The starting design is an 80-residue minibinder with no confident pose on its target, so it cannot be said to sit on any particular patch. That target is the UPF0102 protein COT17_04970 from an unclassified Elusimicrobiota bacterium, or possibly one domain of it.

Target: MRSIGGEYEEKASKYLEGLGYGIVERNFTIRGGEVDIVAREGGDTVFIEVKARRNASFGGPFEAVTPAKRRRIVKTALFYLKKNGIKIENIRFDVLGITEAGGKTEFELIKDAFYAEGYYV

Starting design: SLLALYERRLGPWIVEDDEGLERVKEIIRRLPIPRGFSRRIIEEIDDNVPVPGAPGASPDNPNGPKRRRVTIDVIIRPRQ

Modelled complex:
């Protein structure tokens, strides 16, 4: 089985840069979590989950990020905030889907895809 | 279905030059998103569109001049 590797992360980074994202870090990993891309956009620090598929129908929905995966992403983001002195009100979580088939590429960016709900009182 | 009444689709924008693409991206950037809603941006890129009227332009000529066509849709819907 092929994981989301450097190929799709590179395509994601170039796509996001074209939309004005400043890529800060890729594959940021801690114990118990990871985030595919960390970027800056619109005054926010953005944590981006990248999903990719080949030879699939265009326009179809990607699977939602599971609650367990959200928790891991949020945990990783909170560590990143503490490490870098970033305020929690200045973060965002995005999901980027990439579909390749028949010589065409489709990008599906969901900005503000979920909140850090379990970390607000 | 009635659930589609809570989903708002904007677009498609079909753009074939850099200036047009920047204008559409600015429009999208400035869209007001109500609290409790999210914005989904769907961009399809086709790099193989023949350049109209250019020498050698043809769907049948793989070495002919090509241009990029970008199709952008935006979906605004309640967050899940």
């Amino acid at each position: 089985m092929r994981s989301i590797g450097g190929e799709y992360e590179e395509k994601a980074s170039k796509y996001l840069e074209g939309l004005g994202y400043g890529i800060v870090e890729r594959n940021f990993t801690i114990r118990g979590g990871e985030v595919d891309i960390v970027a800056r956009e619109g005054g926010d620090t953005v944590f981006i989950e990248v999903k990719a598929r080949r030879n699939a129908s265009f326009g179809g929905p990607f699977e939602a990020v599971t609650p367990a995966k959200r928790r891991r992403i949020v945990k990783t983001a909170l560590f990143y905030l503490k490490k870098n002195g970033i305020k929690i009100e200045n973060i965002r979580f995005d999901v980027l889907g990439i579909t390749e088939a028949g010589g065409k590429t489709e990008f599906e960016l969901i900005k503000d895809a979920f909140y850090a709900e379990g970390y607000y009182v | 279905s009635l659930l589609a009444l809570y989903e708002r689709r904007l677009g498609p924008w079909i753009v074939e030059d850099d200036e047009g693409l920047e204008r559409v991206k600015e429009i999208i950037r400035r869209l007001p998103i109500p609290r409790g809603f999210s914005r989904r941006i769907i961009e399809e890129i086709d790099d193989n569109v023949p350049v109209p009227g250019a020498p050698g332009a043809s769907p049948d000529n793989p070495n002919g001049p090509k241009r990029r066509r970008v199709t952008i849709d935006v979906i605004i819907r309640p967050r899940q």

Every structure and outcome here is a computational prediction, not a measurement. Each step edits the best design so far, called the reference, and is compared with it.

Problem: Step 1 makes Lys25Asp in the binder's second helix, where the lysine has no reliable contacts. Does the variant hold the target more tightly?

Solution: Seemingly not; its predicted grip loosens. The variant also lacks a dependable pose, so no contact explains the result. The starting design remains the reference.

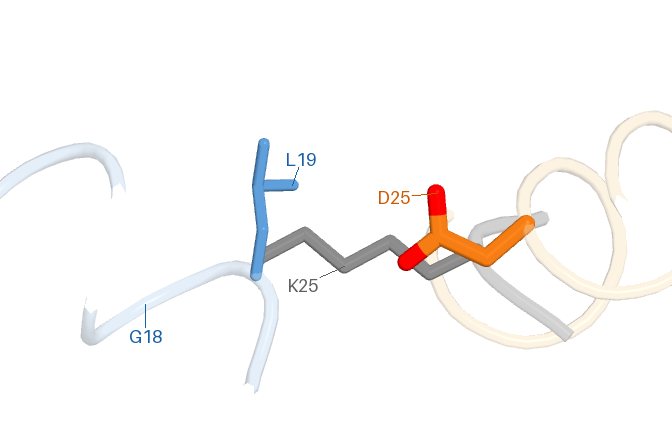
Lys25Asp with target Gly18 and Leu19, showing the old side chain in gray, the new one in orange and target residues in blue. Dashes in these pictures mark polar contacts in a single prediction; some don't hold up in repeat predictions, and the text doesn't count them.

Problem: Step 2 makes Arg39Tyr in the binder's third strand, where the arginine has no assignable partner. Does this enhance binding?

Solution: Yes, predicted binding improves greatly, and this becomes the reference. A confident pose appears, with Tyr39 lying against target Lys111 and hydrogen bonding to it backbone to backbone. Removing a positive charge beside that lysine plausibly lets the binder's strand pair with the target's.

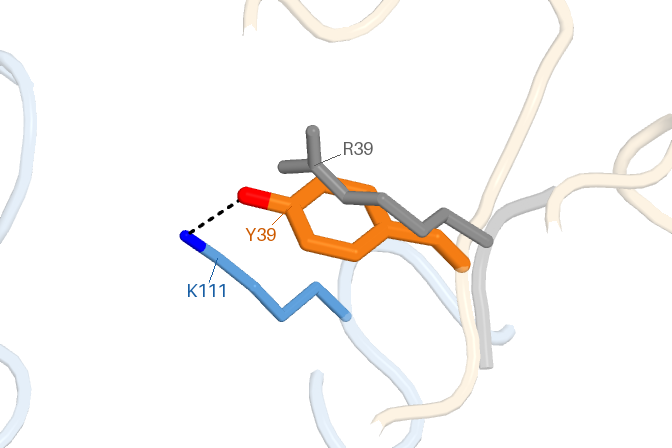
Arg39Tyr with target Lys111.

Problem: Step 3 combines Arg29Tyr and Gln80Leu. Binder Arg29, in the second helix, hydrogen bonds to the backbone of target Gly18 and touches Leu19 and Gly20. Gln80, at the binder's tip, has no lasting contact. Is binding increased, decreased or unchanged?

Solution: Decreased, by prediction, so both edits are dropped. Tyr29 touches target Leu19, Gly20 and Glu41 but loses the hydrogen bond, while Leu80 finds no steady partner. The missing bond may matter, though the edits cannot be separated.

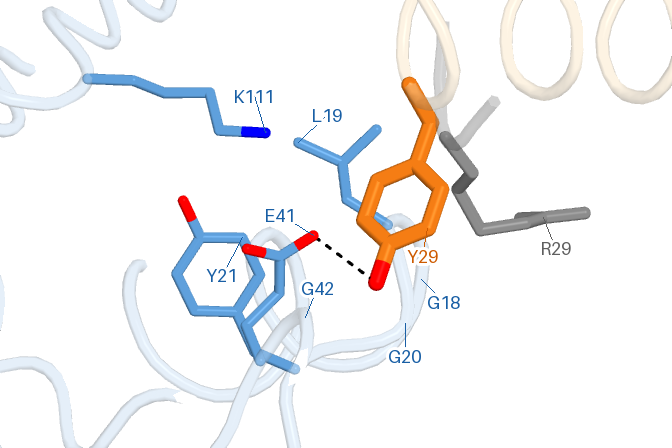
Arg29Tyr with target Gly18, Leu19, Gly20 and Glu41.

Problem: Step 4 makes Asp46Glu in the binder's third strand, where the aspartate rests against target Lys104. Claim: variant and reference bind about equally. True or false?

Solution: False; the variant is predicted to bind worse and is set aside. Glu46 still touches Lys104, and binder Ser38 even gains a hydrogen bond to the backbone of target Asp112. The contacts do not explain the decline.

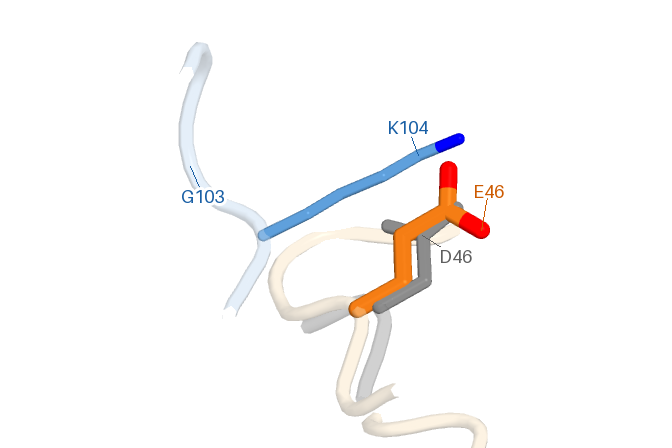
Asp46Glu with target Gly103 and Lys104.

Problem: Step 5 makes Arg29Asn, replacing the binder arginine that reaches target Gly18, Leu19 and Gly20. Is the variant better, worse or the same?

Solution: Worse in the model, so Arg29 stays. Asn29 hydrogen bonds to the backbone of target Leu19 but gives up the packing and the bond to Gly18. Arginine's length and positive charge probably suit the exposed carbonyls at the end of this target helix better than asparagine or tyrosine does.

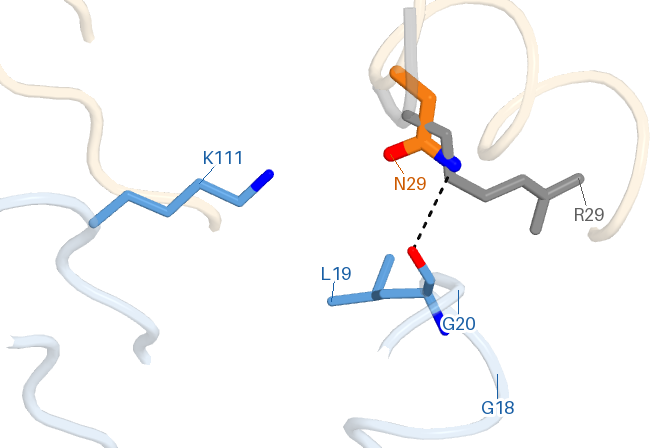
Arg29Asn with target Gly18, Leu19 and Gly20.

Problem: Step 6 makes Glu43Ile in the binder's third strand. The glutamate leans on target Tyr15 and pairs its backbone with Phe107. Could this weaken the interaction?

Solution: Yes, it is predicted to weaken it sharply, and the edit is dropped. Ile43 keeps those contacts, but binder Ile33 loses touch with target Lys111. Isoleucine branches right beside the backbone, which may fit poorly here and shift the binder.

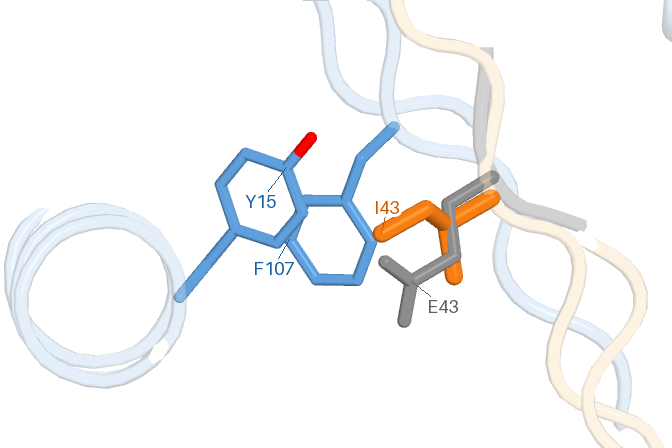
Glu43Ile with target Tyr15 and Phe107.

Problem: Step 7 combines Glu43Met and Glu44Ile. Binder Glu43 meets target Tyr15 and Phe107, while Glu44 forms a salt bridge with Lys104. Does the variant hold on more tightly?

Solution: Seemingly yes; the predicted grip improves, and both edits enter the reference. Met43 preserves the old contacts, and Ile44 trades the salt bridge for packing against target Glu106. Binder Asp47 and Asn48 gain hydrogen bonds to the backbones of target Gly103 and Gly102, respectively. Unbranched, oily methionine may suit the aromatic patch, and removing an acid near Glu106 may help, but neither edit is tested alone.

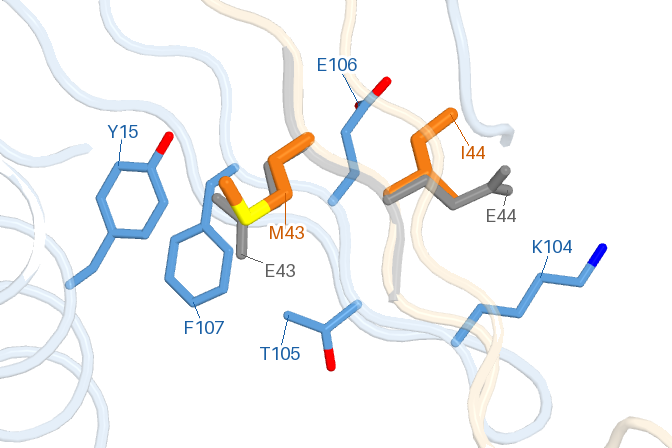
Glu43Met and Glu44Ile with target Tyr15, Lys104, Glu106 and Phe107.

Problem: Step 8 combines Ile45Trp and Asp46Glu. Binder Ile45 pairs its backbone with target Thr105 and rests on Phe107, while Asp46 touches Lys104. Does this enhance binding?

Solution: No, it reduces predicted binding, and neither edit is kept. Trp45 retains its partners and Glu46 adds a salt bridge to Lys104, but the bonds to target Gly102 and Gly103 disappear. The larger side chains may disturb this end of the strand. Since Asp46Glu also fared worse alone, tryptophan need not be the cause.

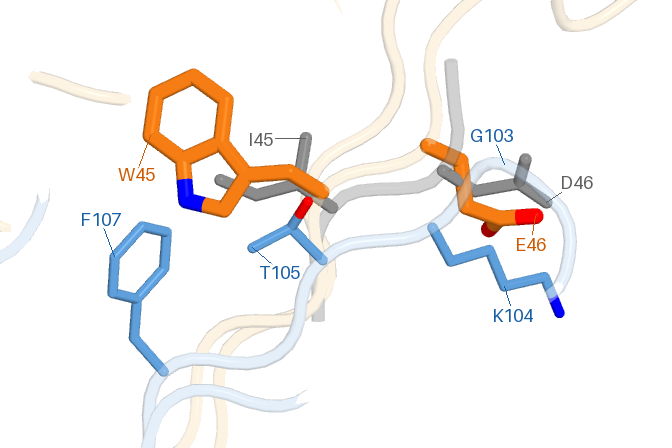
Ile45Trp and Asp46Glu with target Lys104, Thr105 and Phe107.

Problem: Step 9 combines Arg40Asn and Asp47Gly. Binder Arg40 lies against target Glu108 and forms a salt bridge with it. Asp47, in the loop after the strand, pairs its backbone with target Gly103. Is binding increased, decreased or unchanged?

Solution: Greatly decreased in the prediction, so both are discarded. Asn40 hydrogen bonds to Glu108 and touches Ile110, but cannot supply a charge pair. Gly47 only grazes Gly103, and binder Ile41 slips off target Lys111. The lost salt bridge, a floppier loop or both could be responsible.

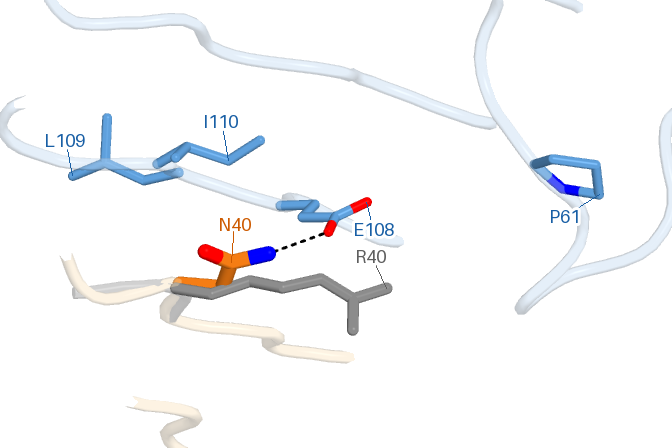
Arg40Asn with target Glu108, Leu109 and Ile110.

Problem: Step 10 makes Ser38His in the binder's third strand, where the serine sits against target Asp112. Claim: variant and reference bind about equally. True or false?

Solution: False; the variant is expected to bind worse, so Ser38 stays. His38 merely brushes target Ile110 through Ala113. Binder Arg79 gains hydrogen bonds to target Asp112 and Tyr115, but Arg40 stops packing against Glu108. The ring may be too bulky to nestle where serine does.

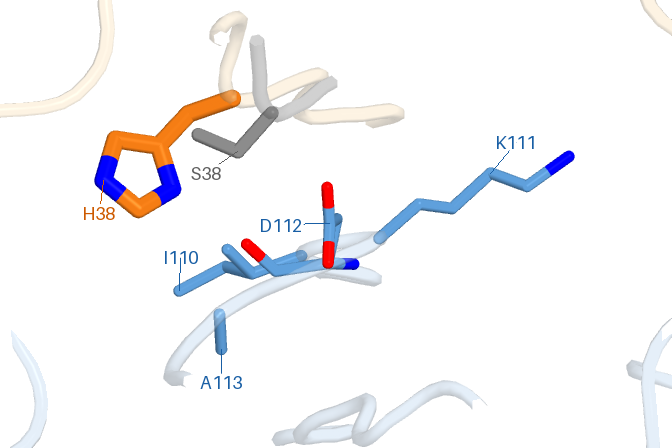
Ser38His with target Ile110, Lys111, Asp112 and Ala113.

Problem: Step 11 makes Ile45Asp, replacing the binder residue that pairs with target Thr105 and rests on Phe107. Is the variant better, worse or the same?

Solution: Far worse by prediction, and it is discarded. The binder no longer settles into a trustworthy pose. Aspartate is a poor strand former and would put a charge against an aromatic ring, so it likely undermines both pairing and packing.

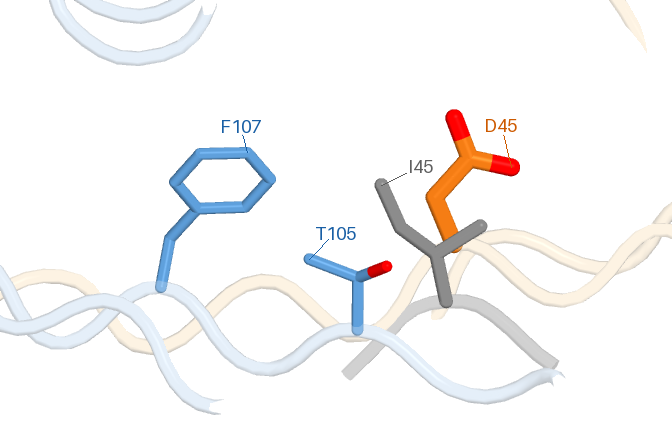
Ile45Asp with target Thr105 and Phe107, the variant laid onto the earlier design's pose.

Problem: Step 12 makes Phe37Tyr in the binder's third strand, where the phenylalanine only skims target Asp112. Could this weaken the interaction?

Solution: Unlikely; predicted binding stays similar, and the reference stands. Tyr37 is just as peripheral, so its hydroxyl probably has little to do. Binder Arg79 gains a hydrogen bond to target Tyr115 without evident benefit.

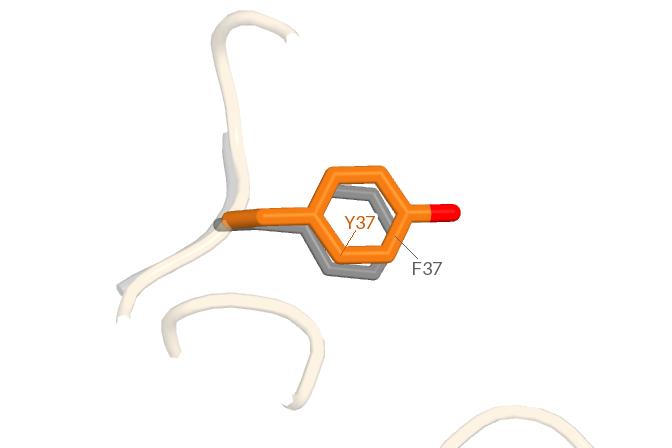
Phe37Tyr, with no target residue close enough to be drawn.

Problem: Step 13 combines Tyr39Met and Arg77Ser. Binder Tyr39 packs and pairs with target Lys111, while Arg77, in the fourth strand, has no consistent target contact. Does the variant hold on more tightly?

Solution: Seemingly yes; predicted binding improves, and this becomes the reference. Met39 keeps the Lys111 contacts, so an aromatic ring appears unnecessary, and Ser77 has no steady partner. Binder Ser38 and Arg79 gain hydrogen bonds to the backbone of target Asp112, while those to Gly102 and Gly103 vanish. The binder may settle better around Asp112, though neither edit can take sole credit.

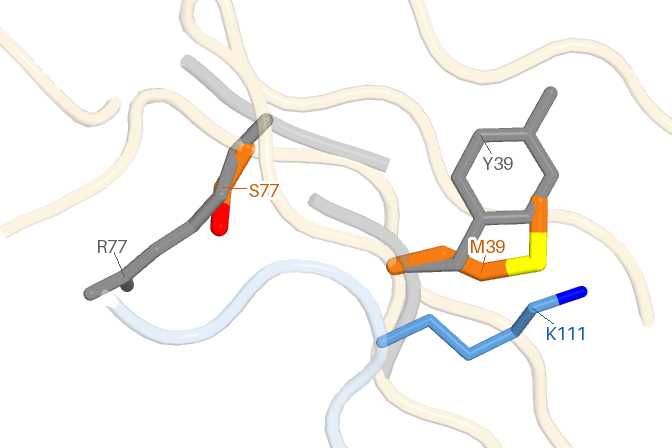
Tyr39Met and Arg77Ser with target Lys111.

Problem: Step 14 makes Asn48Arg in the loop after the binder's third strand, where the asparagine now just grazes target Gly103. Does this enhance binding?

Solution: No, predicted binding is essentially unaltered, and the edit is not kept. Arg48 does rest against Gly103, but a glycine at the interface's rim probably offers little to grip.

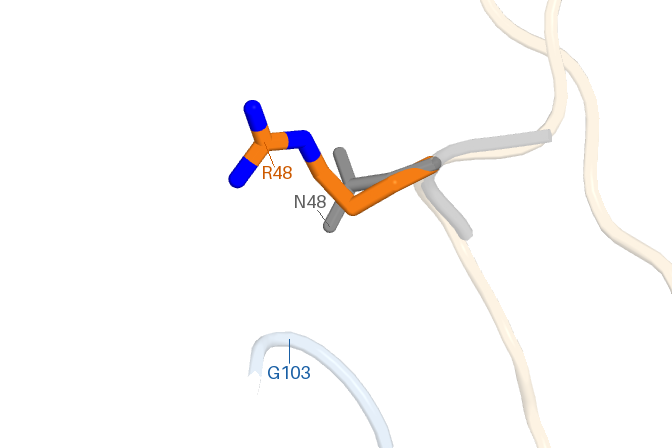
Asn48Arg with target Gly103.

Problem: Step 15 combines Ser38Asp and Asp47Gly. Binder Ser38 hydrogen bonds to the backbone of target Asp112, while Asp47 lightly brushes Gly103. Is binding increased, decreased or unchanged?

Solution: Steeply decreased in the model, so both are dropped. The pose shifts, and neither new residue holds a contact. Binder Lys25, Met39 and Arg40 lose their packing against target Leu19, Lys111 and Glu108, respectively. Asp38 may be repelled by Asp112, but Gly47 also featured in the large decline of step 9, so the cause stays open.

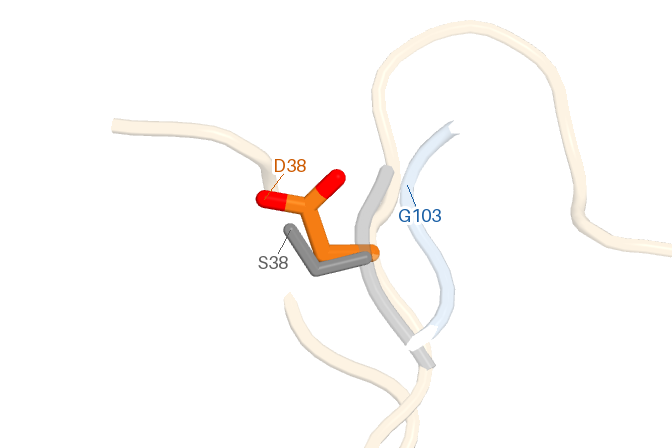
Ser38Asp with target Gly103, the old binder laid onto the new pose.

Problem: Step 16 combines Ile41Val and Asp46Phe. Binder Ile41 pairs its backbone with target Leu109 and packs against Leu109 and Lys111, while Asp46 touches Lys104. Claim: variant and reference bind about equally. True or false?

Solution: False; predicted binding is worse despite some new contacts elsewhere, and the reference stands. Val41 keeps the backbone pairing but loses the packing, presumably because it is shorter. Phe46 still touches Lys104 but offers no complementary charge. Either edit could contribute.

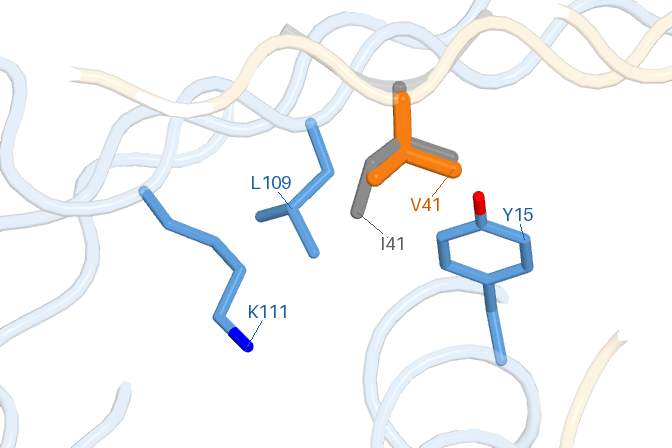
Ile41Val with target Tyr15, Leu109 and Lys111.

Problem: Step 17 combines Ile41Tyr and Met43Val. Binder Ile41 meets target Leu109 and Lys111, and Met43 meets Tyr15 and Phe107. Is the variant better, worse or the same?

Solution: Far worse by prediction, so neither is kept. Both new residues retain their partners, but binder Met39 stops packing against target Lys111. Tyrosine may crowd it, and valine has the same early branching as the isoleucine of step 6. Their effects cannot be separated.

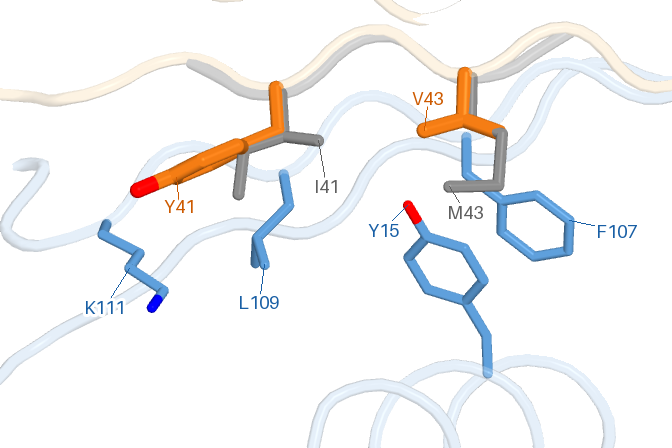
Ile41Tyr and Met43Val with target Tyr15, Phe107, Leu109 and Lys111.

The best design overall comes from step 13. It carries Arg39Met, Glu43Met, Glu44Ile and Arg77Ser, has a confident modelled interface and is predicted to bind far better than the start.

Final design: SLLALYERRLGPWIVEDDEGLERVKEIIRRLPIPRGFSMRIIMIIDDNVPVPGAPGASPDNPNGPKRRRVTIDVIISPRQ

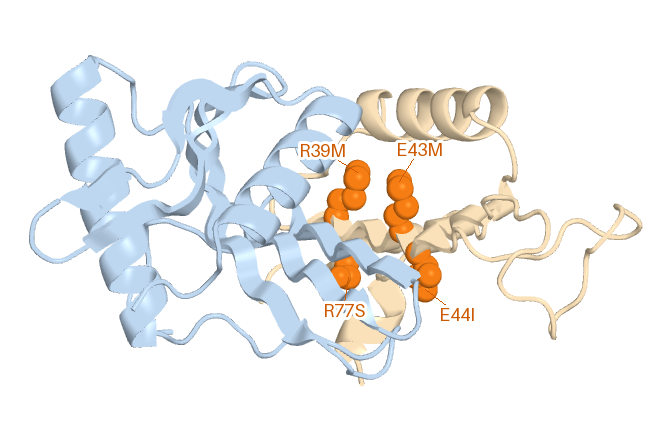
The whole final complex, with the target pale blue, the binder pale orange and side chains that differ from the start as orange spheres.

For this target, the predictions favor a binder that extends its sheet, with binder positions 39, 41, 43 and 45 pairing backbones with target Lys111, Leu109, Phe107 and Thr105. They favor uncharged, largely nonpolar side chains along that row: methionine or tyrosine at 39, isoleucine at 41 and 45, and unbranched methionine at 43. Between these, binder Arg40 complements target Glu108, Ile42 and Ile44 cover Glu106, and short Asp46 sits by Lys104. Around the strand, small Ser38 and long Arg79 engage the target's Asp112 loop, while Lys25 and Arg29 meet its helix near Leu19.

The predictions argue against arginine at binder position 39, aspartate at 45, isoleucine at 43, histidine at 38, glutamate at 46 and asparagine at 29. Glycine at 47, valine at 43 and resizing Ile41 also look risky, though they appear only in paired edits. The edits at rim positions 37 and 48 change little, and throughout, an added contact is no guarantee of better predicted binding.